Antibody Fv variants against a Hyphomicrobiales pilus assembly protein

Target, a pilus assembly protein or possibly one domain of it: MVAYGIYFGASHSVQQIAADAARTAIAGLNQTERRALVTDFITHDVAGYPFVDPNKLTVDARDSAVDGSQFVVSVSYDARDLPIWNLLHDLPLPGVTIQRQSTIRVGGI

Starting Fv: VH: QITLKESGPTLVKPTQTLTLTCTVSGFSLTSYAVNWIRQPPGKALEWLGVIFFNDNKRYNAAFMSRLTITKDNSKNQVVLTMNNMDPVDTATYYCARSKKSYFFLPFDYWGQGTLVTVSS VL: DIQMTQSPSSLSASVGDRVTITCKASQDIEGELAWYQQKPGKAPKLLIYDATTLQTGVPDRFSGSGYGTDFTFTISSLQPEDIATYFCQQYYGDQATFGQGTKLEIK

Modelled complex:
Amino acid sequence: MVAYGIYFGASHSVQQIAADAARTAIAGLNQTERRALVTDFITHDVAGYPFVDPNKLTVDARDSAVDGSQFVVSVSYDARDLPIWNLLHDLPLPGVTIQRQSTIRVGGI
Amino acid sequence: QITLKESGPTLVKPTQTLTLTCTVSGFSLTSYAVNWIRQPPGKALEWLGVIFFNDNKRYNAAFMSRLTITKDNSKNQVVLTMNNMDPVDTATYYCARSKKSYFFLPFDYWGQGTLVTVSS
Amino acid sequence: DIQMTQSPSSLSASVGDRVTITCKASQDIEGELAWYQQKPGKAPKLLIYDATTLQTGVPDRFSGSGYGTDFTFTISSLQPEDIATYFCQQYYGDQATFGQGTKLEIK
């Protein structure tokens, strides 16, 4: 139970990071500026999220391929170093990669 | 000091599988993406693919069917595997680090490259 | 797929000259463009990223400009050690793509 709680806590943190990065990007006027805002956020502002080592995050931030009026922030976290995997040996294992995304509407009329 | 170094065979016969290893130092594969790029003699650079810290991968669509990138974080190694080599695949192969926190960012550090010749 | 077209493909200039190389993208890439220097037998070296920002340790005689589809790389006063091939690279799309290169020689 504690091991699953730590995993879901890390997953919540990754989702919050994606959402908060996307909100920071609202100030951007184009994809280049929005990507710079996301990079600054990931570099400087994620140390306080529980169960997340900032050095294990990968970010993809770009306009939506389906709808160019949306900006999508995808965050991937390598959870292999969480101290839980031995404890889950005999239980259904969640994936070692936690990926979450958040979307904002950009550049509308 | 940040370094990347490519190693592996310099001669491969057609249809064989190429395996190249990029050994990195001065940074962690848990923090940075590593790319493979090649340059045929006298021709432009071609990006082959990238592996991110969490083993997420992207491949150039032209090579996707025969290309695999893997890594071992504890050994500081990134491995390129390319099946069914052809003489047109003769090139200098580089590994390069992306700048942190962007997908397909510019490559701030490159290995010296290794020439791979594909011939009978 | 975003294509990068460089011009010229080769260039001769004298020491002290201002040198200009251009790249054109097949679509709007905003400012997500890098410039590399590659000396013979060596790996490329990053000079400029985000179209205009100098990489750490790069001399200020190198500069970049442009936005959208048309980009310019400039050496304000050519030095003998600047003999190289120069490449642009976009990182806006799903795959990195490179210009074909501009070979720079000293007269």

The site spans helical target residues from Gln31 to Thr43, including Arg35, and a strand from Leu57 to Asp63. Strand residues Ser76 and Asp78 and loop residues Asn30, Asn55, Lys56 and Arg80 complete it. Numbering is sequential along each chain, and binder residues are marked VH or VL. All structures and binding outcomes are computational estimates, and none has been measured. Each step mutates the best design so far, called the parent, and is compared with it.

1. VH Phe53Gln/Asn56Ser/Ser101Asn/Phe104Trp gives a far better predicted binder than the start. The starting Fv cannot be placed reliably on the target, whereas this variant can. VH Gln53 hydrogen-bonds to the backbone of target Asn55 and Leu57, which a phenylalanine side chain cannot do. VH Ser56 bonds to target Thr58, VH Asn101 grazes the strand, and VH Trp104 lies against target Arg35, Val59, Asp60 and Ala61. Their contributions cannot be separated, and all four mutations are carried forward.

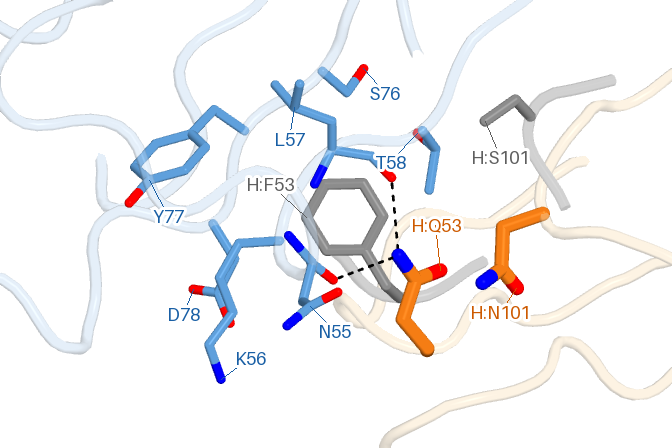
VH Phe53Gln/Ser101Asn near target Asn55, Leu57 and Thr58, with old side chains gray, new ones orange and target residues blue. Dashes in these pictures mark polar contacts in a single prediction; the text follows the consensus of the predictions, so the two can differ.

2. When VH Phe52Leu/Gln53Tyr/Ser56Ala and VL Tyr91Trp are modelled, the complex is greatly destabilized. No reliable binding mode emerges. The mutations replace side chains that meet target Asn55, Leu57 and Thr58, which may explain the loss. The parent stays.

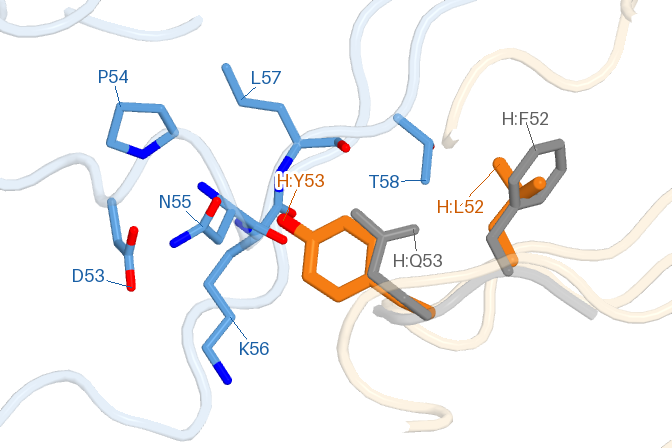
VH Gln53Tyr/Phe52Leu overlaid on the parent's pose, near target Asn55, Leu57 and Thr58.

3. VL Tyr92Glu makes predicted binding much weaker. The tyrosine rests against target Gln31, and its backbone hydrogen-bonds to target Gln31 and Arg35. Glutamate scarcely reaches either, despite the arginine's opposite charge, so the ring may help position the backbone. New contacts elsewhere, including a salt bridge from VL Asp94 to target Arg62, do not compensate.

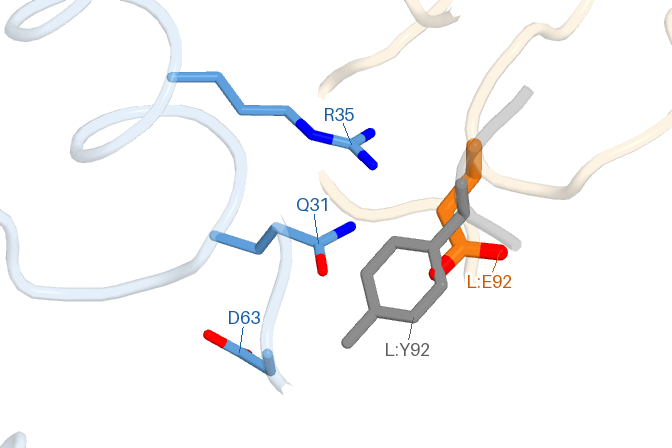
VL Tyr92Glu with target Gln31, Arg35 and Asp63.

4. If VH Phe103Tyr is introduced, the predicted result is impaired binding. The phenylalanine contacts target Asp60 and forms a backbone-to-backbone hydrogen bond with target Val59. Tyrosine only packs against that valine, and bonds to target Leu57, Thr32 and Arg62 disappear elsewhere. Accommodating the added hydroxyl appears to disturb both chains.

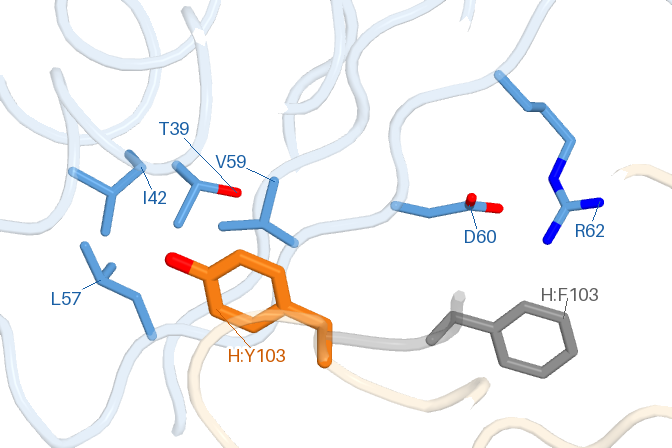
VH Phe103Tyr with target Thr39, Ile42, Val59 and Asp60.

5. VH Ser56Thr is predicted to be on par with the parent. The serine's hydrogen bond to target Thr58 gives way to a marginal contact with target Ser76, suggesting that this bond contributes little. Serine is kept.

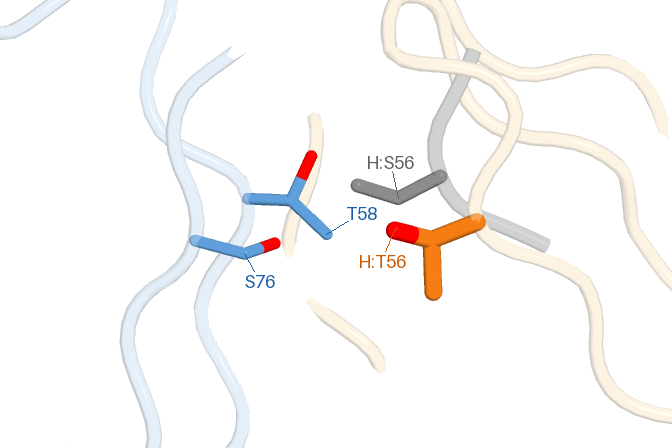
VH Ser56Thr with target Thr58 and Ser76.

6. Modelling VH Asn101Pro/Tyr102Thr/Phe103Met with VL Glu30Gly strongly destabilizes the complex. The new VH residues all contact target Val59, but the Fv shifts and loses hydrogen bonds elsewhere. VL Gly30 also gives up the glutamate's bonds to target Gln31 and Thr32, a plausible part of the cost.

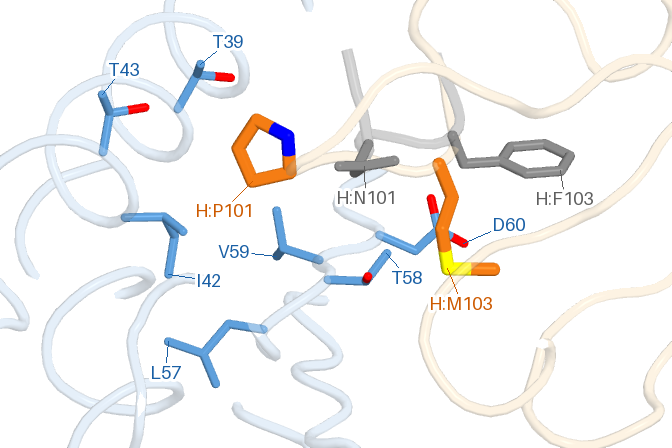
VH Phe103Met/Asn101Pro with target Ile42, Thr58, Val59 and Asp60.

7. VH Phe52Trp/Gln53Phe/Phe103Asp with VL Glu32Asp makes computed binding far weaker. The variant has no dependable placement, so explanations rest on the parent. VH Phe53 cannot supply the glutamine's hydrogen bonds, VH Asp103 would bring a like charge toward target Asp60, and VL Asp32 shortens a side chain that reaches target Gln31, Thr32 and Arg35.

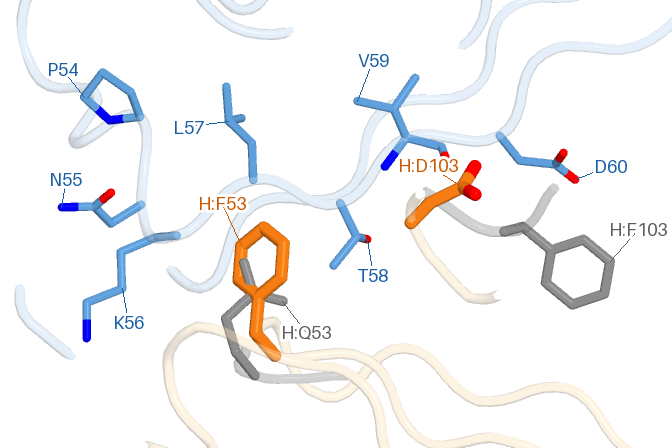
VH Gln53Phe/Phe103Asp overlaid on the parent's pose, near target Asn55, Leu57, Val59 and Asp60.

8. With VH Gln53Phe/Tyr102Ile/Phe103Ser and VL Glu30Asp, the expected verdict is severe impairment. The docking is again uncertain. The set removes aromatic rings from positions that contact target Thr39, Val59 and Asp60 and alters hydrogen-bonding residues in both chains, so no single mutation can be blamed.

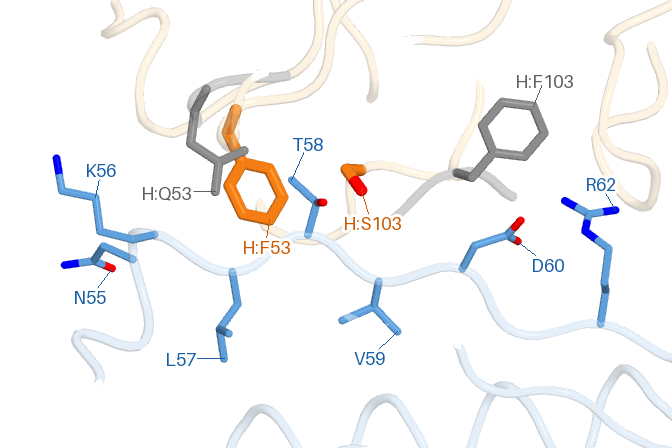
VH Gln53Phe/Phe103Ser overlaid on the parent's pose, near target Asn55, Leu57, Val59 and Asp60.

9. VH Asn101Gly with VL Glu30Tyr/Tyr91Leu gives a far poorer predicted binder. In the parent, VL Glu30 bonds to target Gln31 and Thr32, and the VL Tyr91 backbone bonds to target Arg35. Disturbing these helix contacts may be responsible, but the variant's geometry is too uncertain to tell.

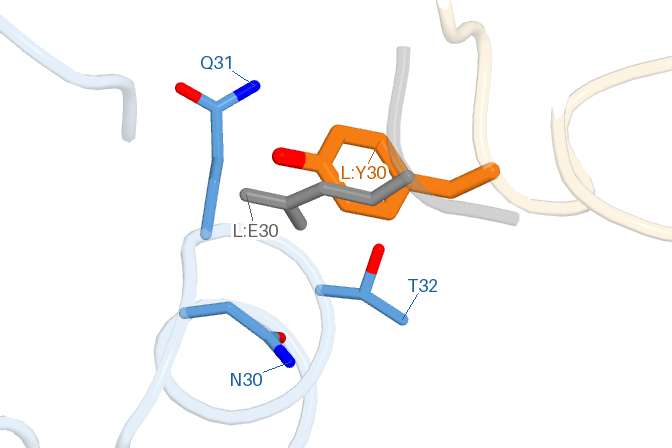
VL Glu30Tyr with target Asn30, Gln31 and Thr32.

10. When VH Phe52Leu is modelled alone, the complex is destabilized. The phenylalanine sits against target Thr58, while leucine holds no consistent contact. VH Gln53 also loses its bond to target Leu57, and VH Tyr102 and Trp104 lose their packing against target Val59. The ring therefore seems to support neighbouring contacts as well as its own.

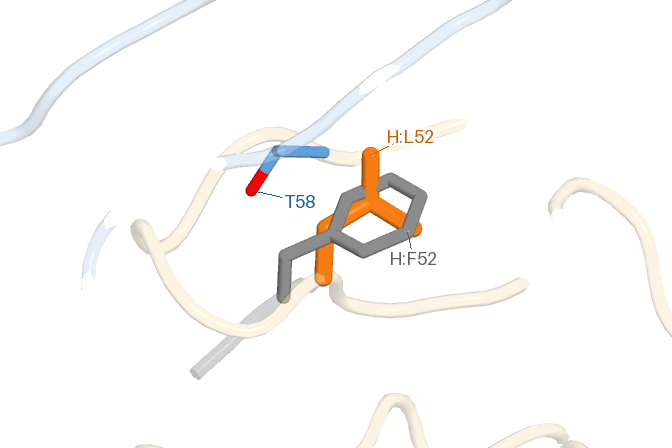
VH Phe52Leu with target Thr58.

11. VH Phe103Leu with VL Glu32Arg/Tyr92Leu/Asp94Asn makes predicted binding much weaker. No well-defined complex results. Charge reversal is one likely contributor, since VL Glu32 forms a salt bridge with target Arg35, which an arginine would repel. The rings at VH 103 and VL 92 are lost at the same time.

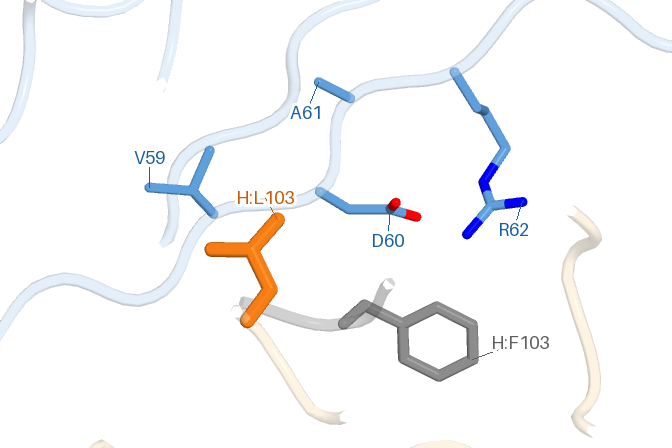
VH Phe103Leu overlaid on the parent's pose, near target Val59 to Arg62.

12. If VL Gly93Glu is introduced, a large impairment is predicted. The glycine backbone hydrogen-bonds to target Arg62. Glutamate forms no lasting contact in its place, and VL Glu32 loses its bond to target Thr32. Glycine may permit a loop shape that a residue with a side chain adopts less easily.

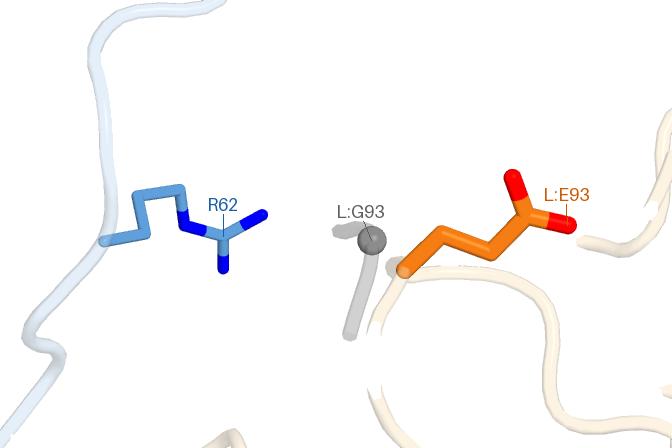
VL Gly93Glu with target Arg62.

13. VL Glu30Ser is expected to bind far more poorly than the parent. Serine keeps a hydrogen bond to target Thr32, but loses the bonds to the backbone of target Gln31 and Thr32 and the packing against target Asn30 and Gln31. A carboxylate suits the exposed backbone amides at the start of a helix, which may outweigh its closeness to the like charge of target Asp63.

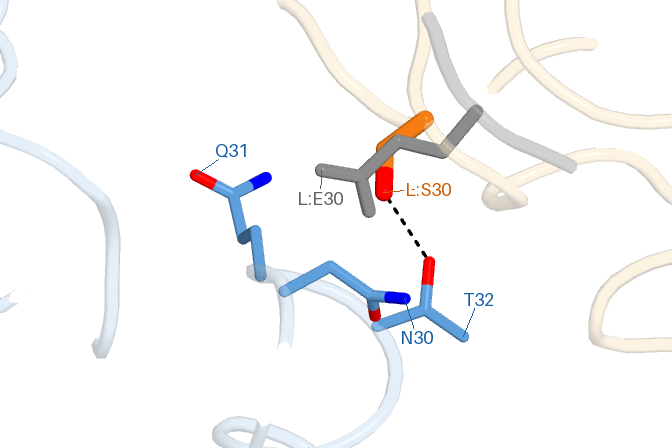
VL Glu30Ser with target Asn30, Gln31 and Thr32.

14. Modelling VH Ser56Asn with VL Glu32Asp/Asp94Glu destabilizes the complex. VL Asp32 retains the salt bridge to target Arg35 but loses the hydrogen bonds to target Gln31 and Thr32, probably through its shorter reach. VH Asn56 only brushes target Ser76 and Gln99, and VH Asn54 takes over bonding to target Thr58. VL Glu94 still contacts target Arg62. The set is discarded.

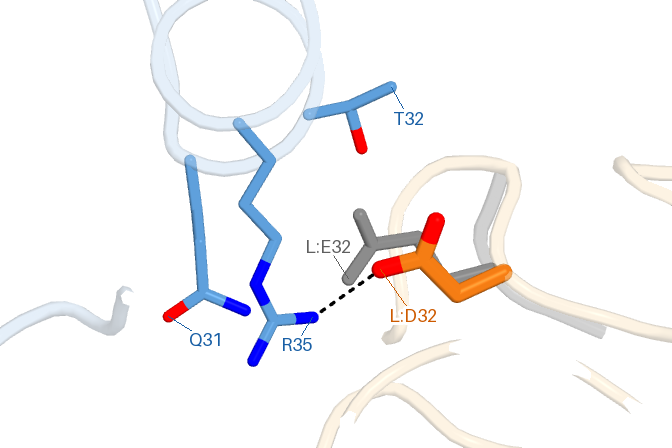
VL Glu32Asp with target Gln31, Thr32 and Arg35.

15. VH Asn101Ser with VL Gly31Ser/Asp94Lys makes predicted binding stronger, and the variant becomes the parent. Direct contacts do not explain the gain. VH Ser101 and VL Ser31 remain at the fringe of the interface, and VL Lys94 touches target Arg62 less than the aspartate does. A new hydrogen bond from the VH Thr30 backbone to target Asn55 suggests an indirect adjustment.

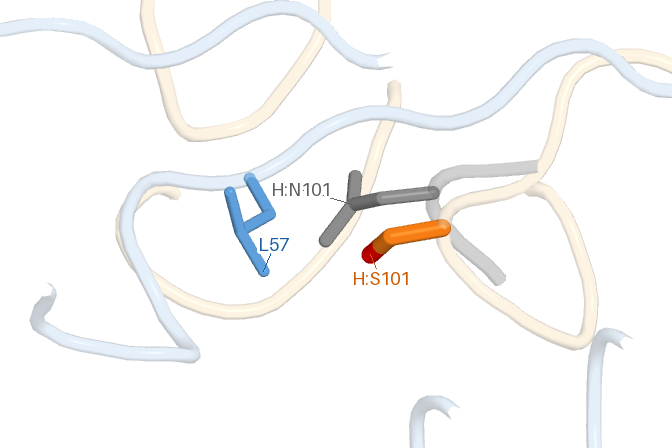
VH Asn101Ser with target Leu57.

16. With VL Tyr91Trp/Tyr92Asp/Lys94Asp, the computed verdict is severe impairment. The Fv has no reliable orientation on the target. In the parent, VL Tyr92 bonds through its backbone to target Gln31, Arg35 and Arg62. The result agrees with step 3 in disfavoring an acid there, although the accompanying mutations may contribute.

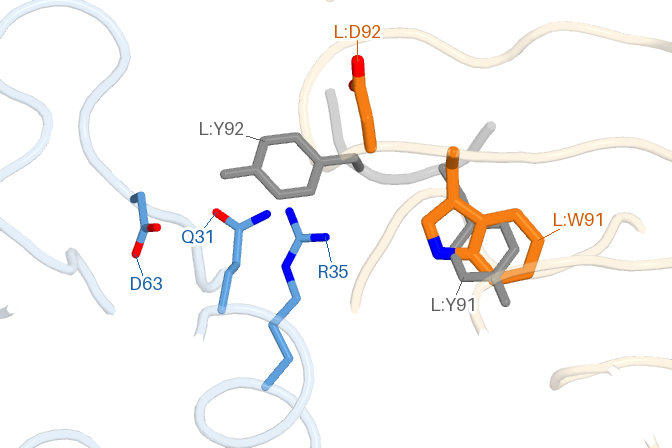
VL Tyr92Asp/Tyr91Trp with target Gln31, Arg35 and Asp63.

17. VH Ser31Gln with VL Tyr91Trp/Gly93Asp/Lys94Trp gives a poorer predicted binder. VH Gln31 gains a hydrogen bond to target Asn55, VL Trp91 keeps the backbone bond to target Arg35, and VL Trp94 lies against target Arg62. However, the backbones of VL 92 and 93 lose their bonds to target Arg62. As in step 12, replacing the glycine is a plausible cause. The parent stays.

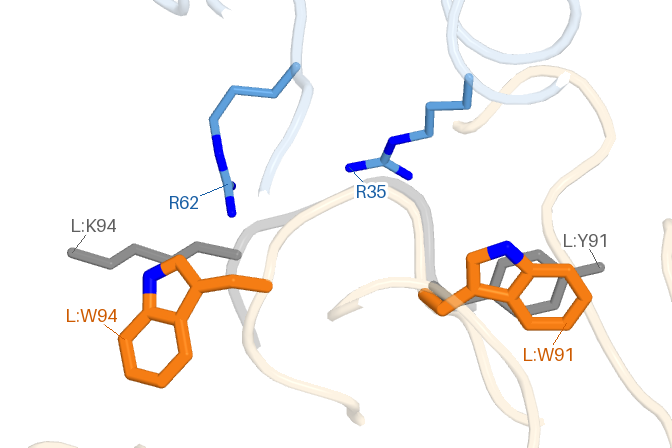
VL Tyr91Trp/Lys94Trp with target Arg35 and Arg62.

18. When VH Ser56Asn is modelled alone, the complex is stabilized, and the mutation is kept. In this parent, serine only skims target Thr58 and Ser76. The longer asparagine both hydrogen-bonds to target Thr58 and packs against it, which probably explains the gain. The same mutation lacks these contacts in step 14, so its effect appears to depend on the surrounding sequence.

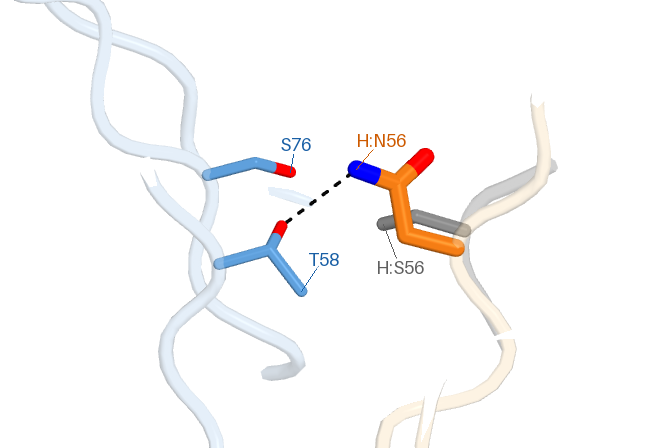
VH Ser56Asn with target Thr58 and Ser76.

The best design overall is the step 18 variant: VH: QITLKESGPTLVKPTQTLTLTCTVSGFSLTSYAVNWIRQPPGKALEWLGVIFQNDNKRYNAAFMSRLTITKDNSKNQVVLTMNNMDPVDTATYYCARSKKSYFWLPFDYWGQGTLVTVSS VL: DIQMTQSPSSLSASVGDRVTITCKASQDIESELAWYQQKPGKAPKLLIYDATTLQTGVPDRFSGSGYGTDFTFTISSLQPEDIATYFCQQYYGKQATFGQGTKLEIK

Its interface is modelled with confidence, and it is predicted to bind far better than the start. It differs from the start by VH Phe53Gln/Phe104Trp and VL Gly31Ser/Asp94Lys, since VH 56 and 101 return to their initial residues.

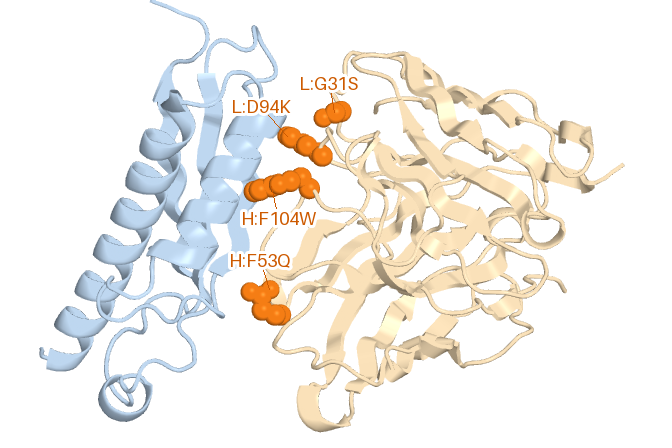
The whole final complex, with the target pale blue, the binder pale orange and side chains that differ from the start as orange spheres.

Along the target strand, the predictions favor polar groups that meet the backbone, supported by aromatic packing. VH Gln53 bonds to the backbone of target Asn55 and Leu57, and VH Ser101 to that of target Leu57 and Val59. Target Thr58 is best served by a ring at VH 52 and, in the final context, asparagine at VH 56. VH Tyr102, Phe103 and Trp104 cover target Val59 and the adjacent helix and strand, although only the preference at VH 103 is tested in isolation. VH Asp55 and Arg58 add salt bridges to target Arg80 and Asp60, respectively, and are never varied.

At the target helix, the predictions favor glutamate at VL 30 for the backbone of target Gln31 and Thr32. Less directly, they support glutamate at VL 32, which reaches both target Thr32 and Arg35. They also favor tyrosine at VL 92 and glycine at VL 93, apparently to present the loop backbone to target Gln31, Arg35 and Arg62.

The predictions argue against acids at VL 92 or 93, a short side chain at VL 30, leucine at VH 52 and tyrosine at VH 103. Charge matching alone is a poor guide here: every variant that gains a salt bridge from VL Asp94 to target Arg62 is predicted to bind more weakly, while the best design carries lysine at that position.